# An antibody Fv against a Streptomyces metalloprotease

Target sequence (possibly a single domain of the enzyme): MRIEIRRTGGFTGIERRAEVDTSGRPDAGDWHTLTEQAVATAPGTPPAGVPDGFRYQITVEDQGRSRTVYCADPRLTDEQRELITRVLKEGA

Starting Fv: VH: QVQLQQSGAELVRAGSSVKMSCKASGYNLKYVQMNWVKQRPGQGLEWIGYILFGSGSTSYNEKFKGKTTLTVDRSSSTAYMQLRSLTSEDAAVYFCARVYNEDSGGDNGPKDSWGQGTTLTVSS VL: DIQMTQTTSSLSASLGDRVTISCRASQDIIDDANWYQQKPDGTVKLLIYYTSNLNSGVPSRFSGSGSGTDYSLTISNLEHEDIATYFCQQIETTKTTFGGGTKLEIK

This is the structural model for those sequences.
Amino acid sequence: MRIEIRRTGGFTGIERRAEVDTSGRPDAGDWHTLTEQAVATAPGTPPAGVPDGFRYQITVEDQGRSRTVYCADPRLTDEQRELITRVLKEGA
Amino acid sequence: QVQLQQSGAELVRAGSSVKMSCKASGYNLKYVQMNWVKQRPGQGLEWIGYILFGSGSTSYNEKFKGKTTLTVDRSSSTAYMQLRSLTSEDAAVYFCARVYNEDSGGDNGPKDSWGQGTTLTVSS
Amino acid sequence: DIQMTQTTSSLSASLGDRVTISCRASQDIIDDANWYQQKPDGTVKLLIYYTSNLNSGVPSRFSGSGSGTDYSLTISNLEHEDIATYFCQQIETTKTTFGGGTKLEIK
Repeated sequence: MRIEIRRTGGFTGIERRAEVDTSGRPDAGDWHTLTEQAVATAPGTPPAGVPDGFRYQITVEDQGRSRTVYCADPRLTDEQRELITRVLKEGA
Repeated sequence: QVQLQQSGAELVRAGSSVKMSCKASGYNLKYVQMNWVKQRPGQGLEWIGYILFGSGSTSYNEKFKGKTTLTVDRSSSTAYMQLRSLTSEDAAVYFCARVYNEDSGGDNGPKDSWGQGTTLTVSS
Repeated sequence: DIQMTQTTSSLSASLGDRVTISCRASQDIIDDANWYQQKPDGTVKLLIYYTSNLNSGVPSRFSGSGSGTDYSLTISNLEHEDIATYFCQQIETTKTTFGGGTKLEIK
């Protein structure tokens, strides 16, 4: 499973991109569970307008299927924030 | 290459207001976020806020809320900053700074553009 | 607010030197550190974004590194054009903050 985060907004407006590939990893199950929880309530279309804060696009690719969802500050769920933080910290 | 041209130096009396400008050229304004930054003599950089050309939405540092109003005019590609009730603490160089969002259609230039600065002097 | 601290306010070095400028955040900023150069004429430009990404047109003798709370800018093979003040910035929060700056001079 590949998880990509694209963050926009903030001072610079430069997109920050990171991704994690969980294939063959010992923690793949933990990643799978967190990712499912984070994307479960997020819409599949970008929000209208620009919120005050960061905006996130989460793309999950698993077994040839791809799903893209969107979320934004200040209305991130705990699972969305944790997934975003982990991918930005651990991803390439 | 994006160019940010700021309005000229201002000498304004304490208690008055001033409005300075930052004209953006060379880019699609839909994707422009314009930041404003203050630099007092001998001090560092302080973020004031930003405005989005696409929507007119603003975000302010709480320190500058009530002091500052940010606006845009899309027809002239110009962002404005108004400062009110000027005091000697407002004397500074003010920069506009834009960083180009990659979603704006693949700009290959530098990721940022800063204006040359507008010097504000406040007289008593 | 997240404070960015540059403990060295002024640094003197020779042409050809390798210099490192440090910046410490008051909390983990998850690699959301930028570095700016302000030339003596007041011109400001972005050098490094997200800790280690070199901005377009910036010479490769500039590099950035760090993680957590500790970040640094390194200039290898110092040149005369590198006389400037260098600022770090955190963008982990929308209320961005800058370091106090480190003035680099050539002796």

The site on the metalloprotease centred on a loop running from Gly10 to Glu15, with Phe11 lodged between VH and VL. Around it lay the target's strand residues Arg7 and Arg16, a second loop from Val50 to Phe54, and helical Thr85, Leu88 and Lys89. Antibody residues, marked VH or VL, are numbered sequentially along each chain.

All structures and binding outcomes here were computed, not measured. Each variant was built on the baseline, the best design up to that point, and compared with it.

Variant 1. VH Asn101Asp + VL Asp31Ser changed two residues that grazed target Gly13 and Arg16, respectively. The model rated binding about as likely as before, and the baseline stayed. VH Asp101 brushed target Ile14 and Glu15, while VL Ser31 remained at the edge of Arg16. Both positions were probably too peripheral for these changes of charge to matter much.

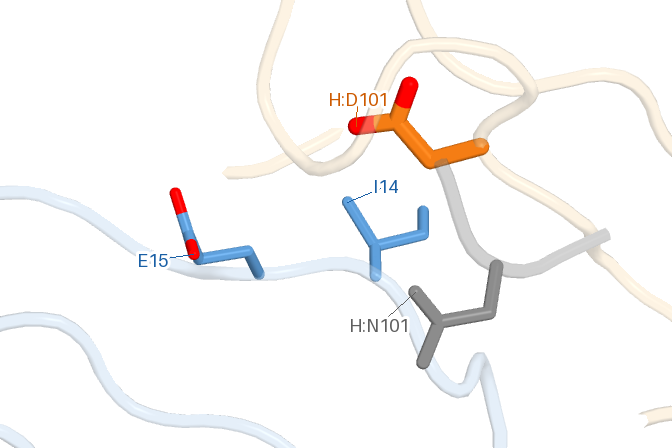
VH Asn101Asp near target Ile14 and Glu15, with the old binder laid onto the new pose, the old side chain gray, the new one orange and target residues blue. Each close-up shows one of several predicted models, with close polar atoms joined by dashes; a bond that most other predictions lack is treated as absent in the text.

Variant 2. VL Ile30Glu replaced a CDR-L1 residue that packed against target Lys89 and hydrogen-bonded to Arg16 through its backbone. By the model, this variant was less likely to bind, and it was dropped. Glu30 kept the backbone bond and formed a salt bridge to Lys89, but VL Asp28 lost its own bridge there and VL Tyr49 left target Ile14. The mutation seemingly just exchanged salt bridges while giving up nonpolar packing.

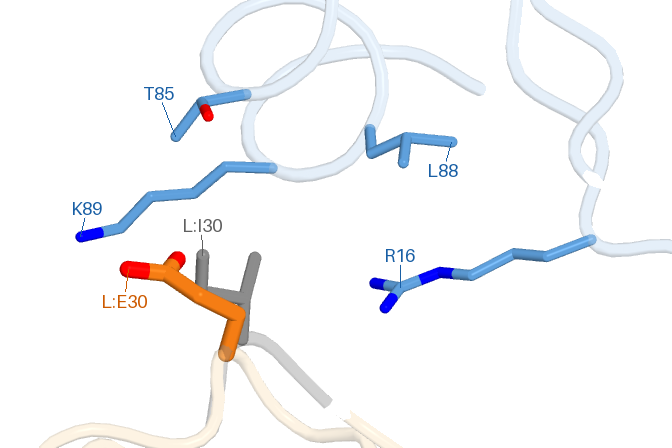
VL Ile30Glu with target Arg16, Thr85, Leu88 and Lys89.

Variant 3. VL Ile30Thr put a smaller, polar side chain in the same place beside target Lys89. Binding again became less likely in the model, so Ile30 stayed. The backbone bond survived, but packing on Lys89 disappeared, as did the VL Tyr49 contact with target Ile14. Both substitutions suggest that isoleucine's hydrocarbon surface suited the long aliphatic stem of the lysine.

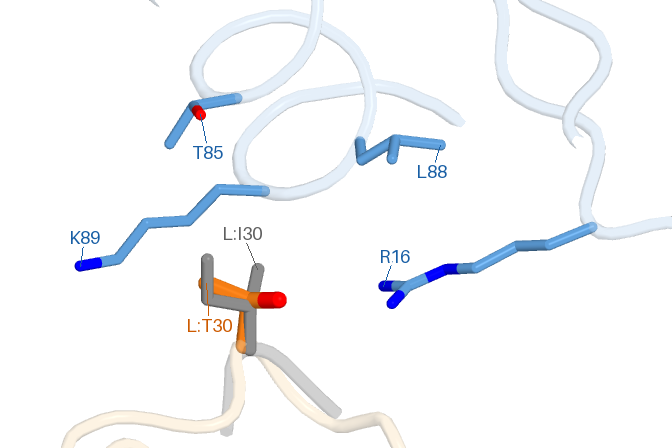
VL Ile30Thr beside target Arg16, Thr85, Leu88 and Lys89.

Variant 4. VL Asp32Arg reversed the charge of a residue that formed salt bridges with both target Arg7 and Arg16. The model judged it far less likely to bind, and it was discarded. No reliable pose emerged. A third arginine would presumably turn two attractions into repulsions.

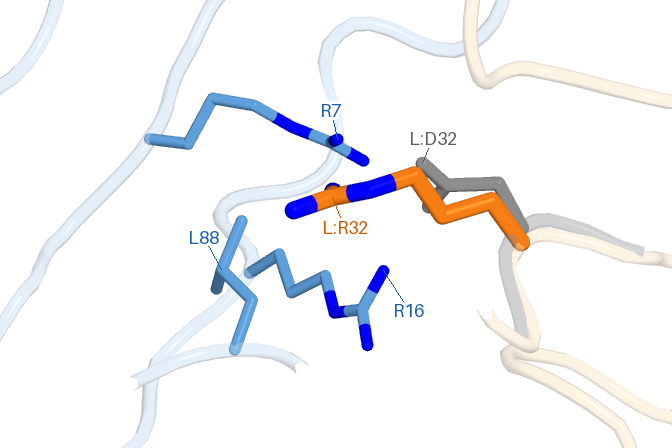
VL Asp32Arg, laid onto the earlier pose, with target Arg7, Arg16 and Leu88.

Variant 5. VL Asp32Tyr exchanged the same bridging carboxylate for a neutral aromatic ring. This design was also much less likely to bind, by the model, and Asp32 was retained. The complex could not be placed with confidence. Tyrosine can stack against arginine, but here that apparently could not replace a compact negative charge.

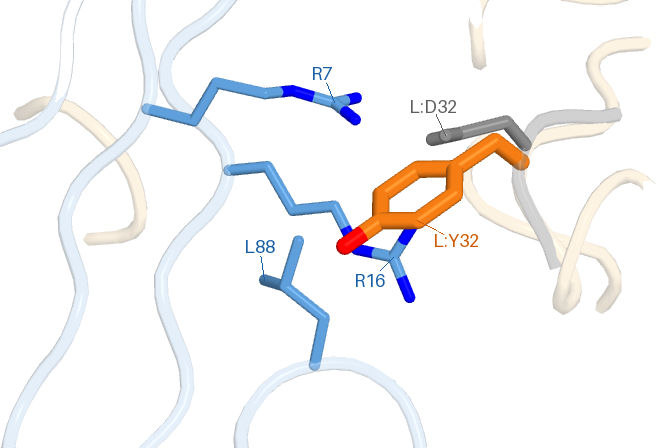
VL Asp32Tyr, laid onto the earlier pose, near target Arg7, Arg16 and Leu88.

Variant 6. VH Lys111Thr + VL Asp32Asn altered a CDR-H3 residue resting on target Ile14 together with the aspartate serving both arginines. The predicted likelihood of binding fell sharply, and neither mutation was kept. Again there was no dependable pose. Asparagine has roughly aspartate's shape without its charge, so the result fitted a need for that charge, although the VH mutation may have contributed.

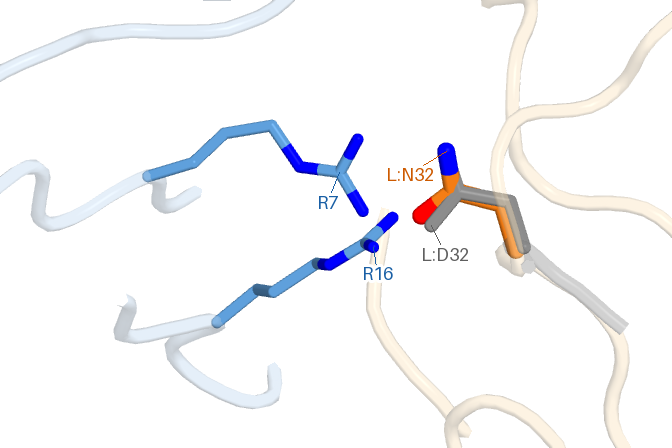
VL Asp32Asn, laid onto the earlier pose, with target Arg7 and Arg16.

Variant 7. VL Ile91Thr shortened a CDR-L3 side chain that packed against target Thr12. The model found the variant more likely to bind, and it became the baseline. Thr91 only skimmed target Arg7, Phe11, Thr12 and Phe54, so its contacts did not explain the gain. A smaller, more polar residue may have been easier to accommodate there.

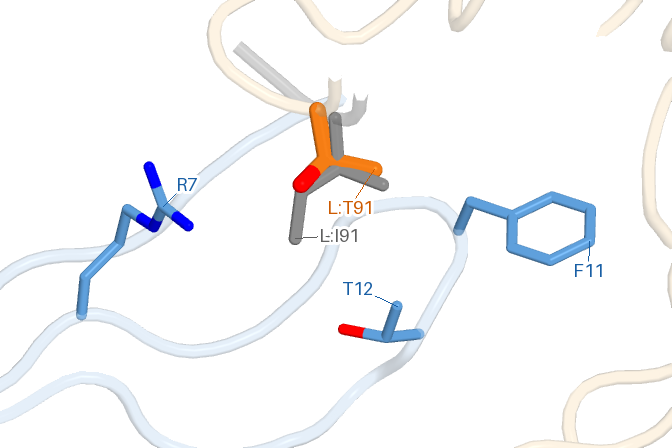
VL Ile91Thr among target Arg7, Phe11 and Thr12.

Variant 8. VL Tyr50Lys replaced a CDR-L2 residue that packed on target Ile14 and Arg16 and hydrogen-bonded to Arg7 and the Ile14 backbone. Binding was far less likely by the model, so the tyrosine stayed. The variant had no well-defined pose. Lysine lacks the broad ring and its hydroxyl, and its charge probably sat badly near two arginines.

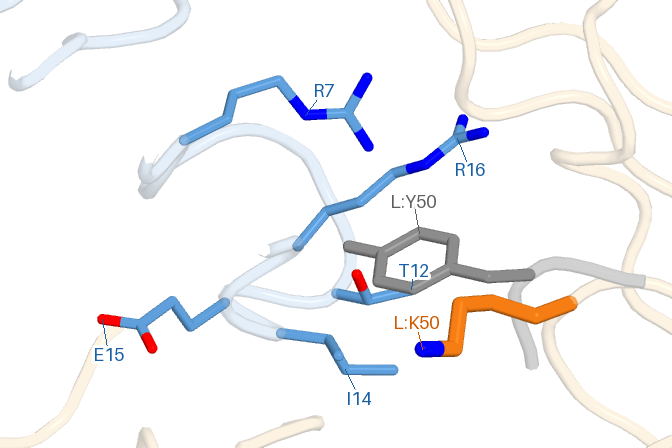
VL Tyr50Lys with target Arg7, Thr12, Ile14, Glu15 and Arg16.

Variant 9. VL Glu92Arg reversed the charge of a CDR-L3 residue that only brushed target Phe54. By the model, this design was more likely to bind, and it took over as baseline. Arg92 reached a hydrogen bond with target Thr85, although it also came close to the like-charged Arg7. The new bond may have outweighed the repulsion, or removing the glutamate may itself have helped.

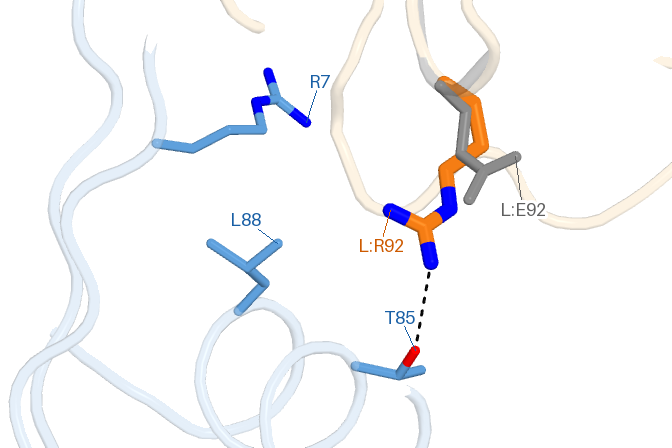
VL Glu92Arg near target Arg7, Thr85 and Leu88.

Variant 10. VL Arg92Gly + VL Thr96Glu changed the residue bonded to target Thr85 and one that packed on Phe11. The model made this pair much less likely to bind, and it was rejected. The pose shifted, and Gly92 merely grazed target Phe54. Glu96 packed on target Gly10 and Phe11 and hydrogen-bonded to Thr12 and the loop backbone, but VH Asn35 and Val37 stopped packing on Phe11. A charge in this largely nonpolar pocket plausibly displaced the loop, though the glycine's share could not be separated.

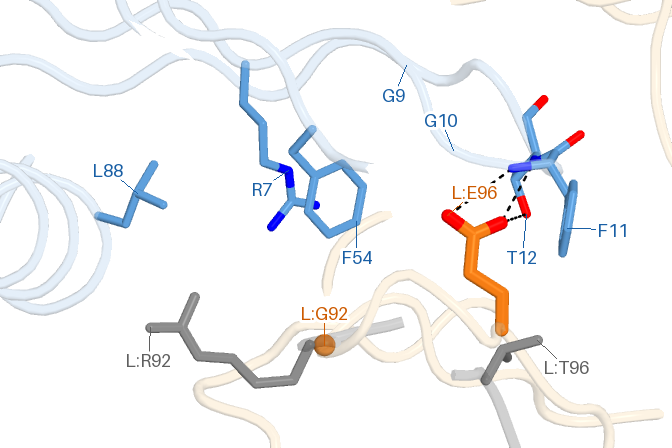
VL Arg92Gly + VL Thr96Glu with target residues including Arg7, Gly10, Phe11, Thr12 and Phe54.

Variant 11. VH Leu52Phe enlarged a CDR-H2 residue lying against target Val50. The modelled chance of binding was essentially unchanged, and so the baseline stood. Phe52 packed on the same valine, while VL Thr94 lost its packing on target Phe54. Either hydrophobic side chain appeared adequate.

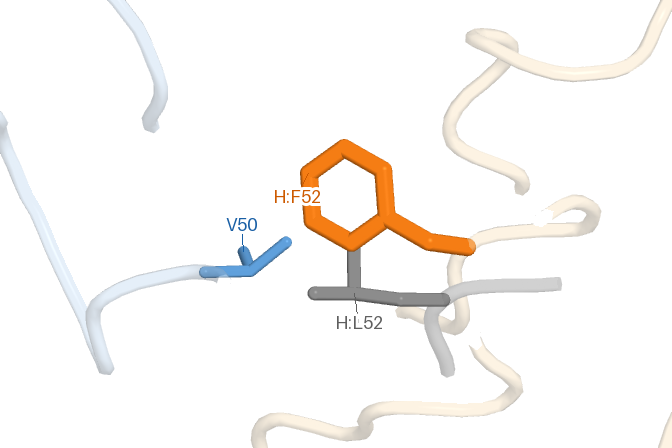
VH Leu52Phe against target Val50.

Variant 12. VH Asp112Phe + VL Arg92Leu replaced a CDR-H3 residue with no stable target contact and the arginine near target Thr85 and Arg7. The pair was more likely to bind, according to the model, and both mutations entered the baseline. Phe112 packed on target Phe11 and Thr12, while Leu92 gave up the Thr85 bond and only skimmed Arg7 and Phe54. VH Ser57 took over from Ser59 in hydrogen-bonding to target Asp52, and VH Leu52 and Asn101 gained packing on Asp52 and Val50, respectively. A fuller Phe11 pocket and relief of repulsion at Arg7 could both have helped, but neither mutation was tried alone.

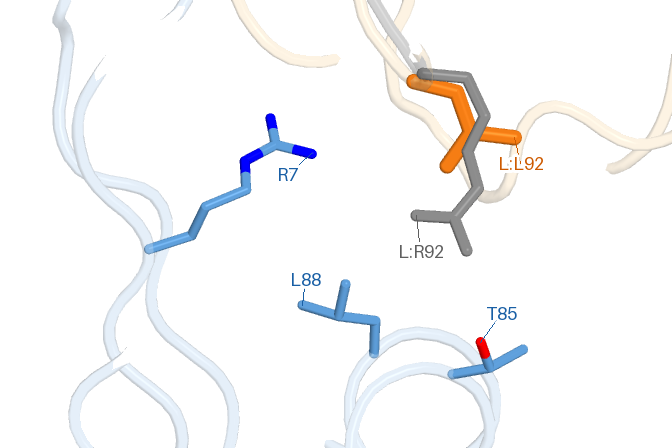
VL Arg92Leu with target Arg7, Thr85 and Leu88.

Variant 13. VH Phe112Lys + VL Gln89Phe changed two residues packed against target Phe11, the first also touching Thr12. Predicted binding became far less likely, and the baseline was kept. Lys112 made no lasting contact, and the VH Ser57 bond to target Asp52 was lost, although VL Phe89 packed on Phe11 and Thr12. The new ring may have crowded the pocket, or simply failed to make up for the one removed.

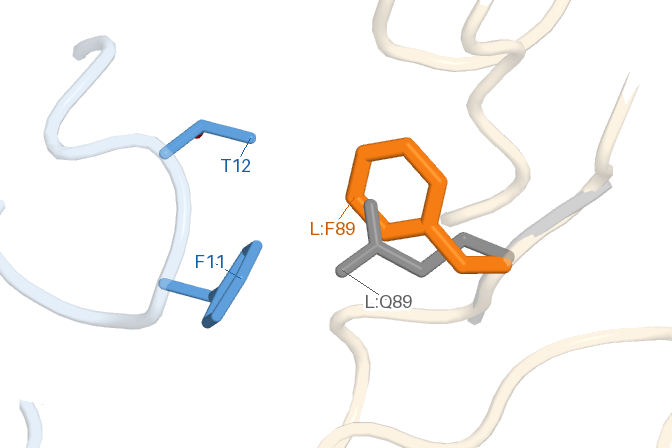
VL Gln89Phe beside target Phe11 and Thr12.

Variant 14. VL Asp28Lys + VL Leu92Tyr altered the salt-bridge partner of target Lys89 and a residue lightly touching Arg7 and Phe54. In the model the variant was less likely to bind, and it went no further. Lys28 held no steady contact, and Tyr92 only brushed Phe54. The lost salt bridge was the likelier cause, though it was not isolated.

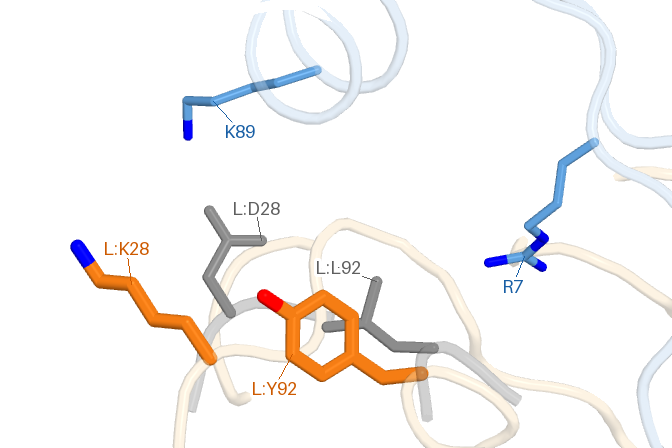
VL Asp28Lys + VL Leu92Tyr with target Arg7 and Lys89.

Variant 15. VH Tyr100Ser removed a CDR-H3 ring that had no consistent contact with the target. The model rated the result less likely to bind, so Tyr100 remained. Ser100 made no steady contact either, but VH Asn101 left target Val50, and VH Leu52 and Ser57 let go of Asp52. The tyrosine may have supported the surrounding loops indirectly.

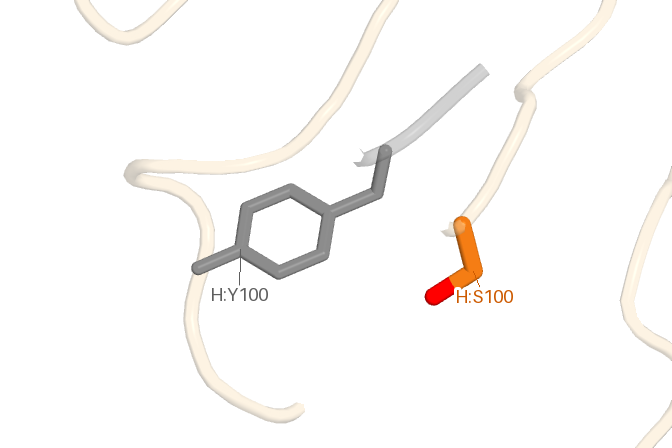
VH Tyr100Ser, with no target residue close enough to be drawn.

Variant 16. VH Asn35Thr changed a residue that packed on target Phe11 and hydrogen-bonded to its backbone. By the model, binding was less likely, and the mutation was not adopted. Thr35 kept the packing but lost the bond, and VH Leu52 and Ser57 again lost contact with target Asp52. Threonine was probably too short to stand in for the amide.

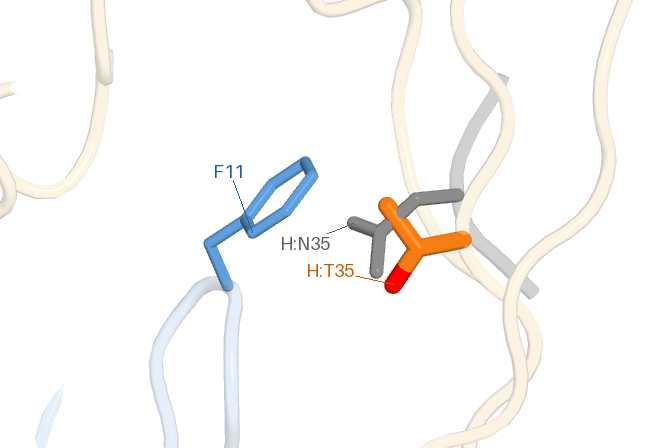
VH Asn35Thr next to target Phe11.

The best design was variant 12, which differed from the start by VH Asp112Phe + VL Ile91Thr + VL Glu92Leu. By the model it was far more likely to bind than the starting Fv, and its interface was predicted with confidence.

Final Fv: VH: QVQLQQSGAELVRAGSSVKMSCKASGYNLKYVQMNWVKQRPGQGLEWIGYILFGSGSTSYNEKFKGKTTLTVDRSSSTAYMQLRSLTSEDAAVYFCARVYNEDSGGDNGPKFSWGQGTTLTVSS VL: DIQMTQTTSSLSASLGDRVTISCRASQDIIDDANWYQQKPDGTVKLLIYYTSNLNSGVPSRFSGSGSGTDYSLTISNLEHEDIATYFCQQTLTTKTTFGGGTKLEIK

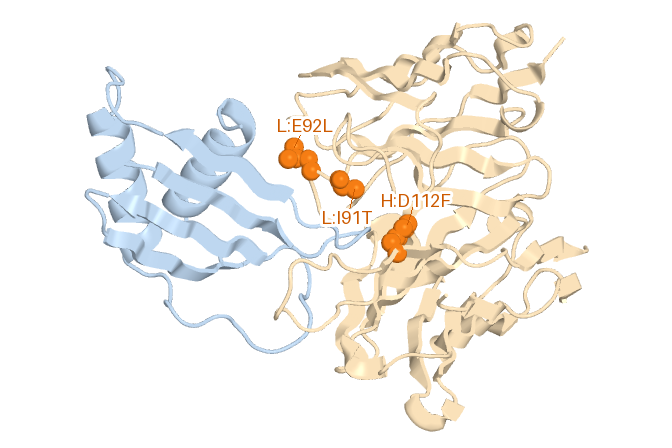
The final complex, with the target pale blue, the binder pale orange and the side chains that differ from the start as orange spheres.

The predictions favored a largely nonpolar pocket for target Phe11, lined by VH Val37, Trp47, Phe112 and Trp114 and VL Gln89, Thr96 and Phe98, with the VH Asn35 amide holding the target backbone. Along the target's basic face, they favored an acid at VL 32 for Arg7 and Arg16, tyrosine at VL 50 over Ile14 and Arg16, and isoleucine at VL 30 with an acid at VL 28 for Lys89. Threonine suited VL 91, leucine at VL 92 accompanied the best result, and VH Tyr100 mattered without steadily touching the target. The changes to avoid, by these predictions, were removing the VL 32 charge, putting lysine at VL 50, making VL 30 polar and, less certainly, bringing charged residues into the Phe11 pocket.